Interviewer: The target is a rhodanese domain-containing protein from Pseudomonadota, possibly just one domain of it: MMKCFLLVSLLAFSAGANAKPIVPVPEQIPGAQRVDAEAVIEVANKFKNLVIIDSRIPGDRKIGYIEHSISLPDAKTNCKSLAKIIPGKSAPALFYCNGVKCGRSVVATRIALQCGYTNVYWFRGGFEEWKSKEYPYLHE

The starting binder is a nanobody: EVKLVESGGGLVQPGGSLRLSCAASGSHDTLWKGGWYRQTPGKQRDLVADILVMYHMGYGDSVKGRFTISRDNTKNTVYLQMNSLKPEDTAVYYCYGQSKREDQYWGQGTQVTVSS

Modelled complex:
Amino acid sequence: MMKCFLLVSLLAFSAGANAKPIVPVPEQIPGAQRVDAEAVIEVANKFKNLVIIDSRIPGDRKIGYIEHSISLPDAKTNCKSLAKIIPGKSAPALFYCNGVKCGRSVVATRIALQCGYTNVYWFRGGFEEWKSKEYPYLHE
Amino acid sequence: EVKLVESGGGLVQPGGSLRLSCAASGSHDTLWKGGWYRQTPGKQRDLVADILVMYHMGYGDSVKGRFTISRDNTKNTVYLQMNSLKPEDTAVYYCYGQSKREDQYWGQGTQVTVSS
Repeated sequence: MMKCFLLVSLLAFSAGANAKPIVPVPEQIPGAQRVDAEAVIEVANKFKNLVIIDSRIPGDRKIGYIEHSISLPDAKTNCKSLAKIIPGKSAPALFYCNGVKCGRSVVATRIALQCGYTNVYWFRGGFEEWKSKEYPYLHE
Repeated sequence: EVKLVESGGGLVQPGGSLRLSCAASGSHDTLWKGGWYRQTPGKQRDLVADILVMYHMGYGDSVKGRFTISRDNTKNTVYLQMNSLKPEDTAVYYCYGQSKREDQYWGQGTQVTVSS
């Protein structure tokens, strides 16, 4: 009689000094509504007070950016910085970055949800989808 | 097939106002850019104003503060409110539209004349 021993390896990830959590780019963000480029336009038509937040680094805006979007990189996103640009917790806000491999808008969107914003949209396809679909954009 | 239909041109005294309209027909798709250009004889068409699908507005320097562009996406219509009109604003005004596939459309033009 061979007894199979099941070895359960517990892999503990230890956080070292200055280590940051890995932020994978999910398909969905609970509490936010995922939108594509067409839905960004629909949301902007539905809510004239929509705040569009570009979570990319500032240099990306020289290449192009979505109209009316405000530069607020994920690294500068917190409850205070959001309160300066989103006029209330129920006001509509939409976050984007470059595309499906960009974690910056995920970080920013999760911070906004933690700060208590309740009408939050996430444009996962980001500026790459916007540009590939030939929608208009601006440059700095 | 998209067709642009302009209205609202005419003769007005200096300091007067006109409102131009441009309705896009033949498609349910919202134009991602609409606007107005103007042309005087012997010159190229100059941008007067444009407006993007989410309402970002641009103006030519000579009309800034006097003209207001707007749009109604439910009617697929672009408007130009022209206030404080000057003789220099006399031109043929052309509606311009661009679809999301970069197809470009032009109206036939409407004459605006500002004269005493």

Where do they meet?

Designer: The target offers helix residues Val40, Ile41, Ala44, Asn45, Trp130 and Lys133, strand residue Ile52, and loop residues Lys48, Ile66 to His68 and Glu134 to Leu138. The nanobody makes most of its contacts through CDR2, with others from CDR1, CDR3 and framework Asn73. Numbering is sequential along each chain, not by an antibody scheme. Every structure and binding outcome here is a prediction, and nothing is measured.

Interviewer: Each round is compared with the baseline, the best design so far. What does L52Q do?

Designer: It is expected to hurt. The binder's Leu52, in CDR2, rests against the target's Glu67 and Pro136, and the glutamine variant has no reliable pose. A polar amide may be a poor partner for the proline ring.

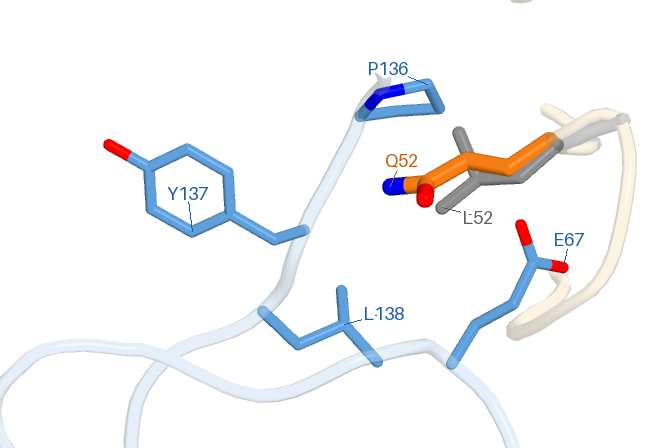
L52Q overlaid on the earlier pose near Glu67, Pro136 and Leu138, with the old side chain gray, the new one orange and target residues blue. Throughout, dashed lines are the polar contacts of just the one model drawn; the text goes by what most predictions agree on, which may be fewer bonds.

Interviewer: What about R101Y, in CDR3?

Designer: Predicted affinity falls. The binder's Arg101 only grazes the target's Glu134, and the tyrosine version cannot be placed with confidence. Losing a positive charge near that glutamate may matter, but so faint a contact explains little.

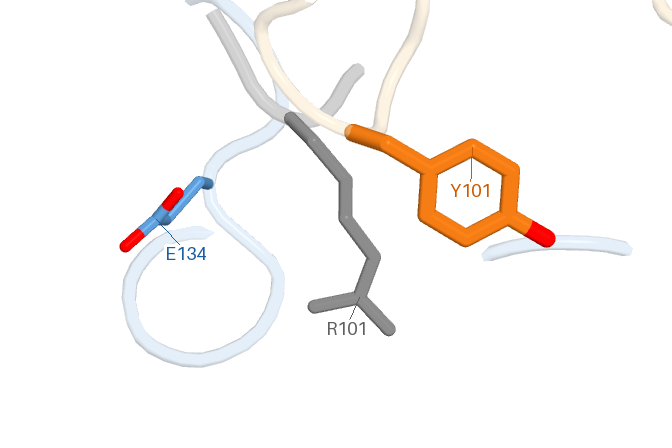
R101Y beside the target's Glu134.

Interviewer: And H56L?

Designer: A predicted loss. His56 in CDR2 makes backbone hydrogen bonds with the target's Glu67 and His68, and lies against both and Leu138. With leucine the pose is uncertain, so greasiness alone seems insufficient beside this partly polar loop.

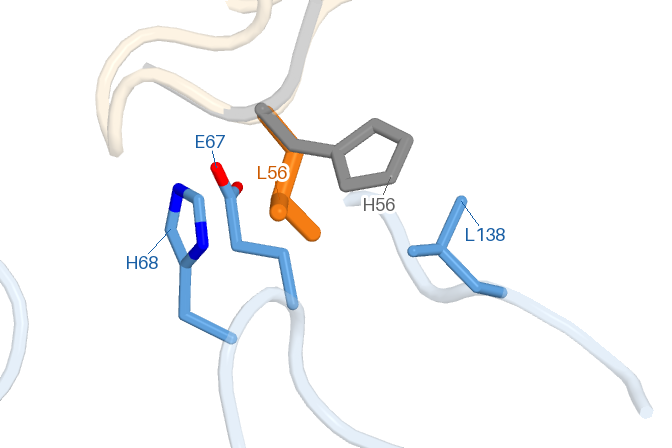
H56L overlaid on the earlier pose, with the target's Glu67, His68 and Leu138.

Interviewer: How does Y55W fare?

Designer: It is expected to be a weaker binder. Tyr55 in CDR2 hydrogen-bonds to the target's Asn45, leans on Lys48 and makes a backbone hydrogen bond with Glu67. Tryptophan gives no dependable pose. It is aromatic too, but bulkier and without the hydroxyl, which may spoil the fit to Asn45.

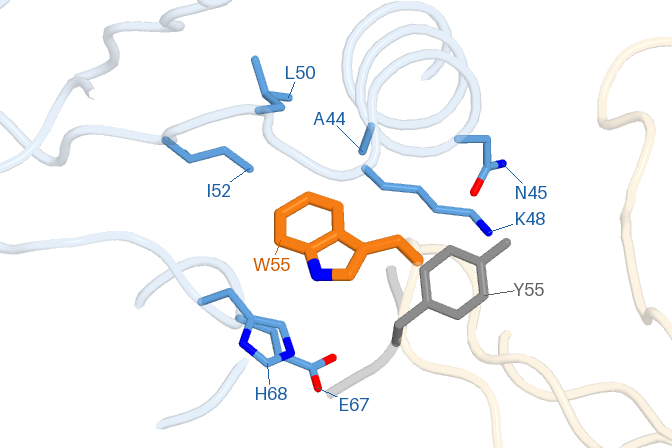
Y55W among target residues including Asn45, Lys48 and Glu67.

Interviewer: What happens with H56N?

Designer: Predicted affinity drops, and no convincing pose emerges. Asparagine keeps some of histidine's hydrogen-bonding ability, but it may lack the ring surface to lie against the target's His68 and Leu138.

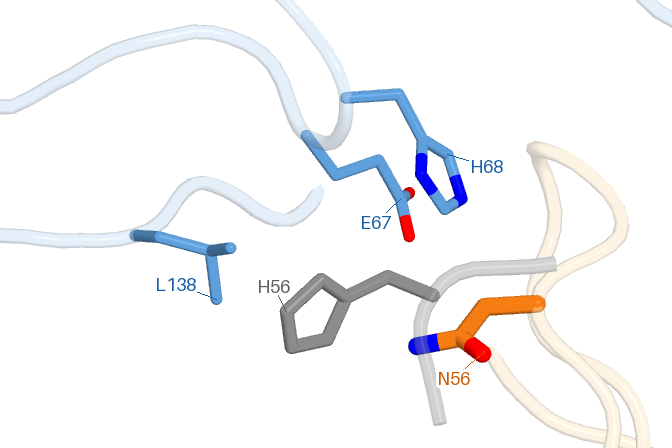
H56N next to the target's Glu67, His68 and Leu138.

Interviewer: And M54E?

Designer: A large predicted loss. Met54 in CDR2 reaches into a mostly hydrophobic pocket formed by the target's Val40, Ile41, Ala44, Ile52, Glu67 and Trp130, with backbone hydrogen bonds to Glu67 and His68. The glutamate variant has no trustworthy pose. Burying a negative charge there, close to Glu67, is probably costly.

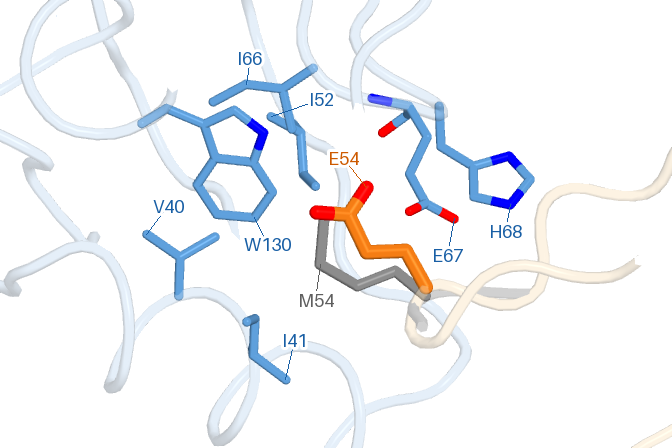
M54E overlaid on the earlier pose, with target residues including Val40, Ile41, Ile52, Glu67 and Trp130.

Interviewer: What does L52F bring?

Designer: It is expected to weaken binding. Leucine's fit against the target's Glu67 and Pro136 gives way to an uncertain pose. Since glutamine also does worse, this position seems to need a particular size and shape as well as a nonpolar surface.

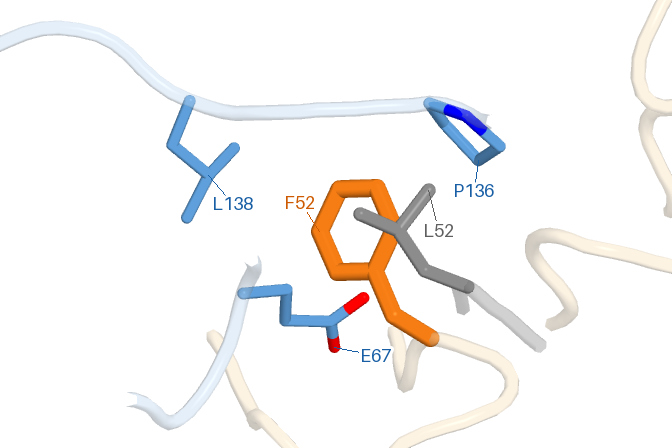
L52F near the target's Glu67, Pro136 and Leu138.

Interviewer: And M54L?

Designer: A predicted gain, and it becomes the baseline. Leu54 keeps contact with the target's Ile41, Glu67 and Trp130 and the backbone hydrogen bond to Glu67, though it gives up Val40, Ala44, Ile52 and the bond to His68. The binder's Val53 now reaches Trp130 as well. Perhaps the shorter, less flexible leucine lets the loop seat better while keeping the pocket hydrophobic.

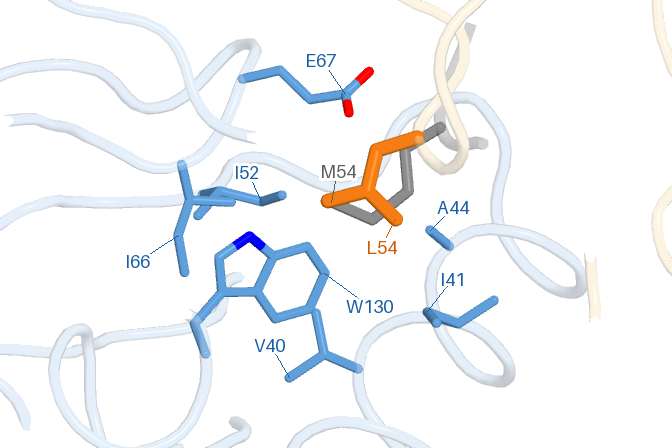
M54L among target residues including Ile41, Glu67 and Trp130.

Interviewer: How does H56R compare with that baseline?

Designer: Predicted affinity falls sharply. Arginine might look like a partner for the target's Glu67, yet histidine's contacts with Glu67, His68 and Leu138 are replaced by no clear pose. The long, charged side chain may not fit where the compact ring does.

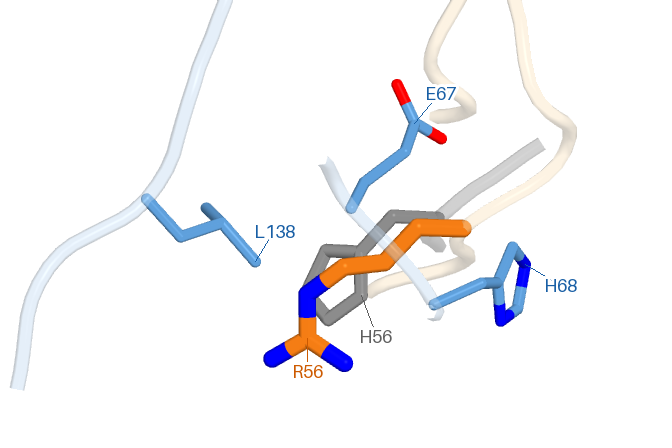
H56R with the target's Glu67, His68 and Leu138.

Interviewer: What about G58N?

Designer: Predicted binding is essentially unchanged, so the baseline stays. Neither glycine nor asparagine at this CDR2 position holds a lasting contact with the target.

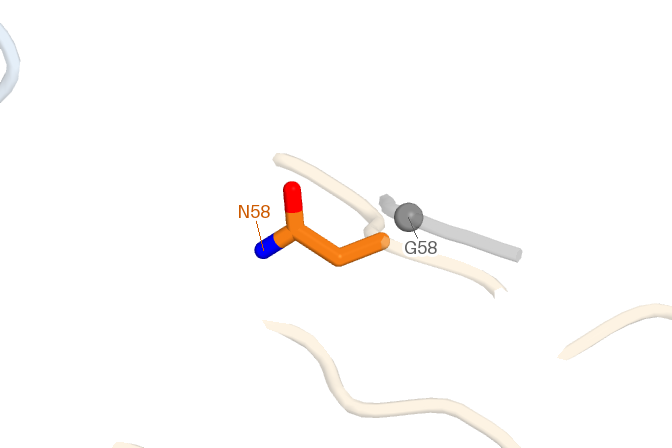
G58N, with no target residue close enough to draw.

Interviewer: And R101Y, now alongside Leu54?

Designer: It is again expected to hurt. Arginine brushes the target's Glu134, whereas tyrosine makes no persistent contact. Lost charge attraction remains plausible, though the contacts do not settle it.

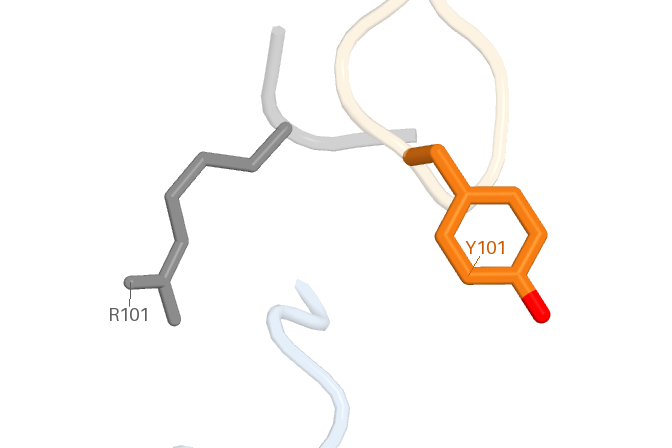
R101Y with the old binder overlaid on the new pose and no target residue close enough to draw.

Interviewer: What does L54I do?

Designer: It is expected to be a much weaker binder. Leucine nestles against the target's Ile41, Glu67 and Trp130, but its isomer yields no reliable pose. Isoleucine branches right beside the backbone, which could crowd the pocket entrance or disturb the hydrogen bond to Glu67. Methionine and leucine both lack that early branch.

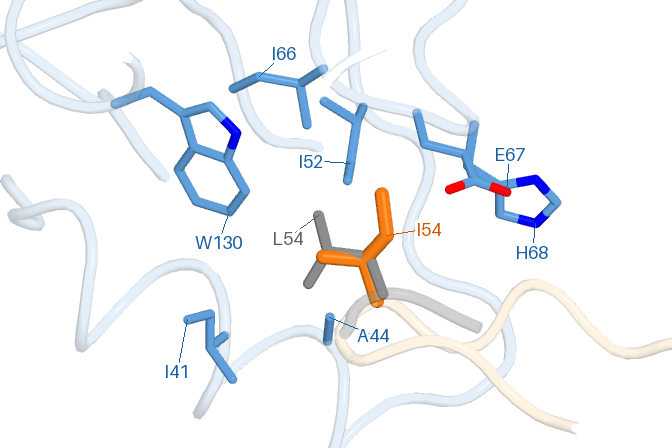
L54I among target residues including Ile41, Glu67 and Trp130.

Interviewer: And W32A, in CDR1?

Designer: Predicted affinity rises, and the mutation joins M54L in the baseline. Trp32 lies across the target's Glu134, Tyr135 and Pro136, while alanine touches only Pro136. The binder's Lys100 regains a contact with Tyr135 that it has in the starting design. The bulky ring may hinder a closer fit, so covering more of the target is not necessarily an advantage.

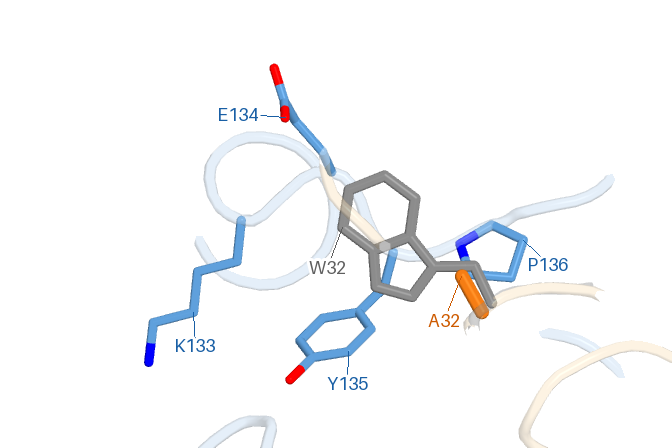
W32A beside the target's Lys133, Glu134, Tyr135 and Pro136.

Interviewer: What comes of D29R?

Designer: A large predicted gain, carried forward with M54L and W32A. Asp29 in CDR1 has no stable contact with the target. Arg29 hydrogen-bonds to the backbone of the target's Lys133 and Glu134 and lies against Tyr135, while the binder's Lys100 loses its own Tyr135 contact. Arginine has the reach and the donor groups to engage backbone carbonyls at the end of a helix, and removing a negative charge near Glu134 may also contribute.

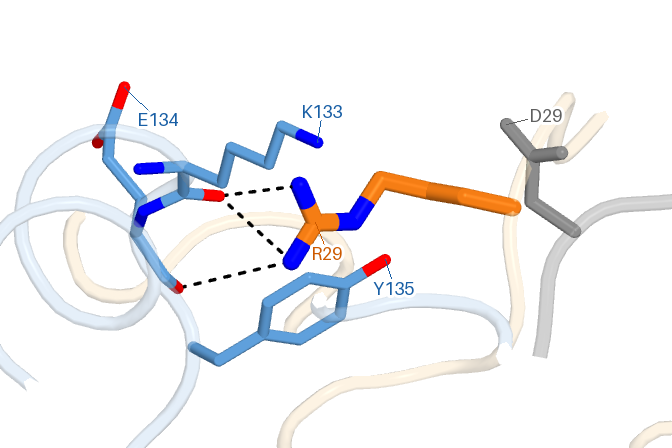
D29R with the target's Lys133, Glu134 and Tyr135.

Interviewer: How does H56R fare on this baseline?

Designer: It is again expected to hurt badly. The pose becomes uncertain without histidine against the target's Glu67, His68 and Leu138. The CDR1 mutations apparently do not compensate for a poor fit here.

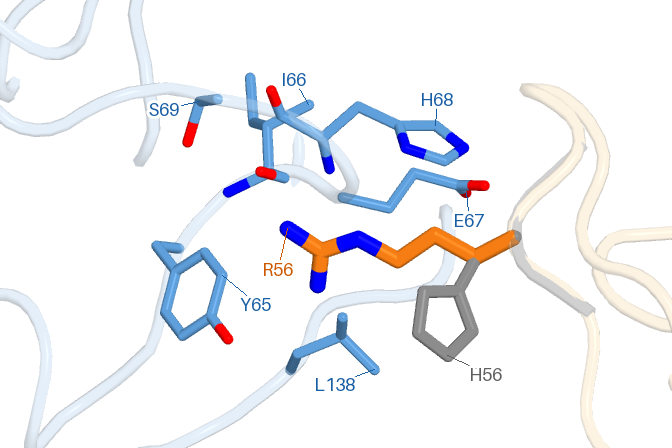
H56R overlaid on the earlier pose, with target residues including Glu67, His68 and Leu138.

Interviewer: And Y55G?

Designer: A predicted loss. Glycine keeps the backbone hydrogen bond to the target's Glu67 but forfeits the Asn45 hydrogen bond and the Lys48 contact. The binder's Arg29 also loses its bond to the target's Glu134, and His56 no longer rests against His68. Together with the tryptophan result, this suggests that tyrosine's particular side chain helps hold the binder in position.

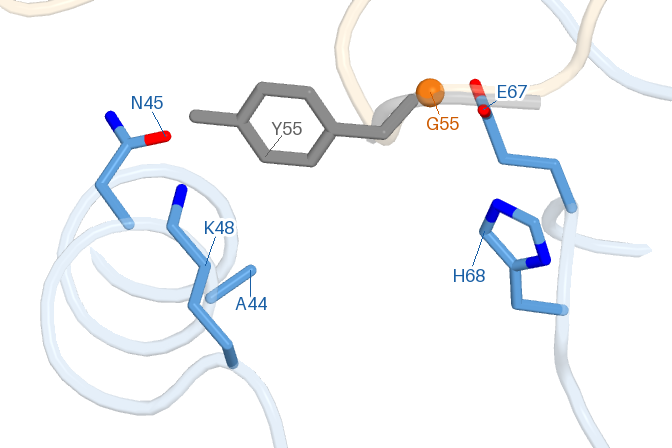
Y55G near target residues including Asn45, Lys48 and Glu67.

Interviewer: What about V53L?

Designer: Predicted affinity drops steeply. Val53 in CDR2 sits against the target's Ile41, Trp130 and Pro136. Leucine keeps these and adds Tyr135, but the binder's Arg29 loses its hydrogen bonds to Lys133 and Glu134 and its contact with Tyr135. The extra bulk probably shifts the binder enough to dislodge that arginine.

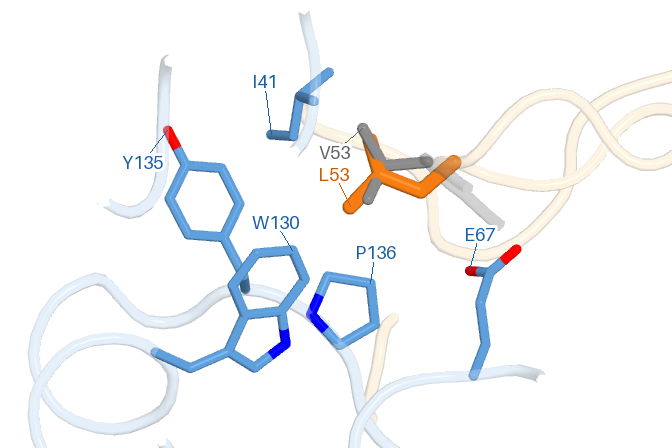
V53L among the target's Ile41, Glu67, Trp130, Tyr135 and Pro136.

Interviewer: And H28I?

Designer: It is expected to be a weaker binder. Neither side chain at this CDR1 position contacts the target consistently, but neighboring Arg29 loses its hydrogen bond to the backbone of the target's Glu134. The effect may be indirect, through the shape of the loop.

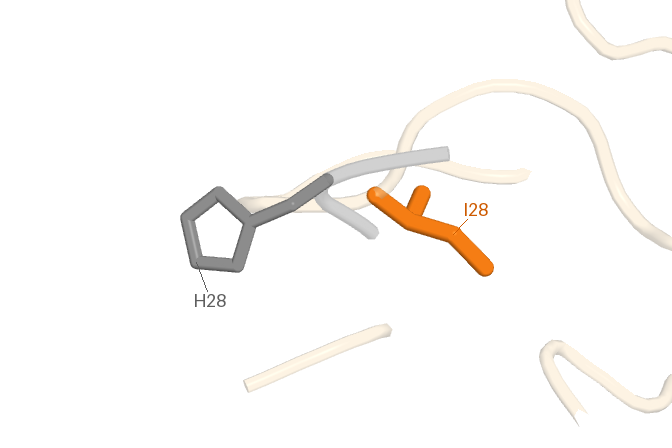
H28I, with no target residue close enough to draw.

Interviewer: Which design comes out best overall?

Designer: The one carrying D29R+W32A+M54L: EVKLVESGGGLVQPGGSLRLSCAASGSHRTLAKGGWYRQTPGKQRDLVADILVLYHMGYGDSVKGRFTISRDNTKNTVYLQMNSLKPEDTAVYYCYGQSKREDQYWGQGTQVTVSS

It is expected to be a much stronger binder than the start, and its interface is modelled with confidence. In this complex Leu54 again has a backbone hydrogen bond to the target's His68. In CDR3, Lys100 touches the target's Glu134, and Arg101 lies along Glu134 to Tyr137.

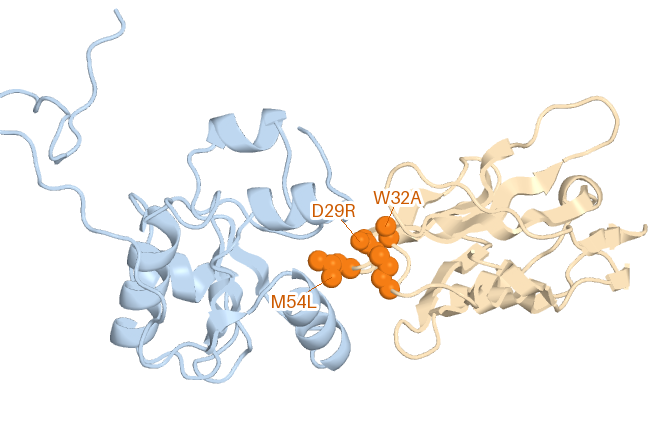
The whole final complex, with the target pale blue, the binder pale orange and the side chains that differ from the start as orange spheres.

Interviewer: So what does this target want from a binder?

Designer: The predictions favor a closely fitted CDR2 that makes backbone hydrogen bonds with the target's Glu67 and His68. On the binder, they favor a medium aliphatic leucine at 52 against Pro136, a small valine at 53, and leucine at 54 in the hydrophobic pocket by Ile41 and Trp130. Tyrosine at 55 suits Asn45 and Lys48, and histidine's compact polar ring at 56 does better than leucine, asparagine or arginine.

Along the target's Lys133 to Tyr137, they favor a long hydrogen-bond donor, arginine, at binder position 29, a small residue at 32, and keeping Arg101. They disfavor a negative charge or an early branch at 54, extra bulk at 52, 53 or 55, a polar amide at 52, stripping the side chain from 55, and mutations that unsettle Arg29, even from a position like 28 that makes no steady contact of its own.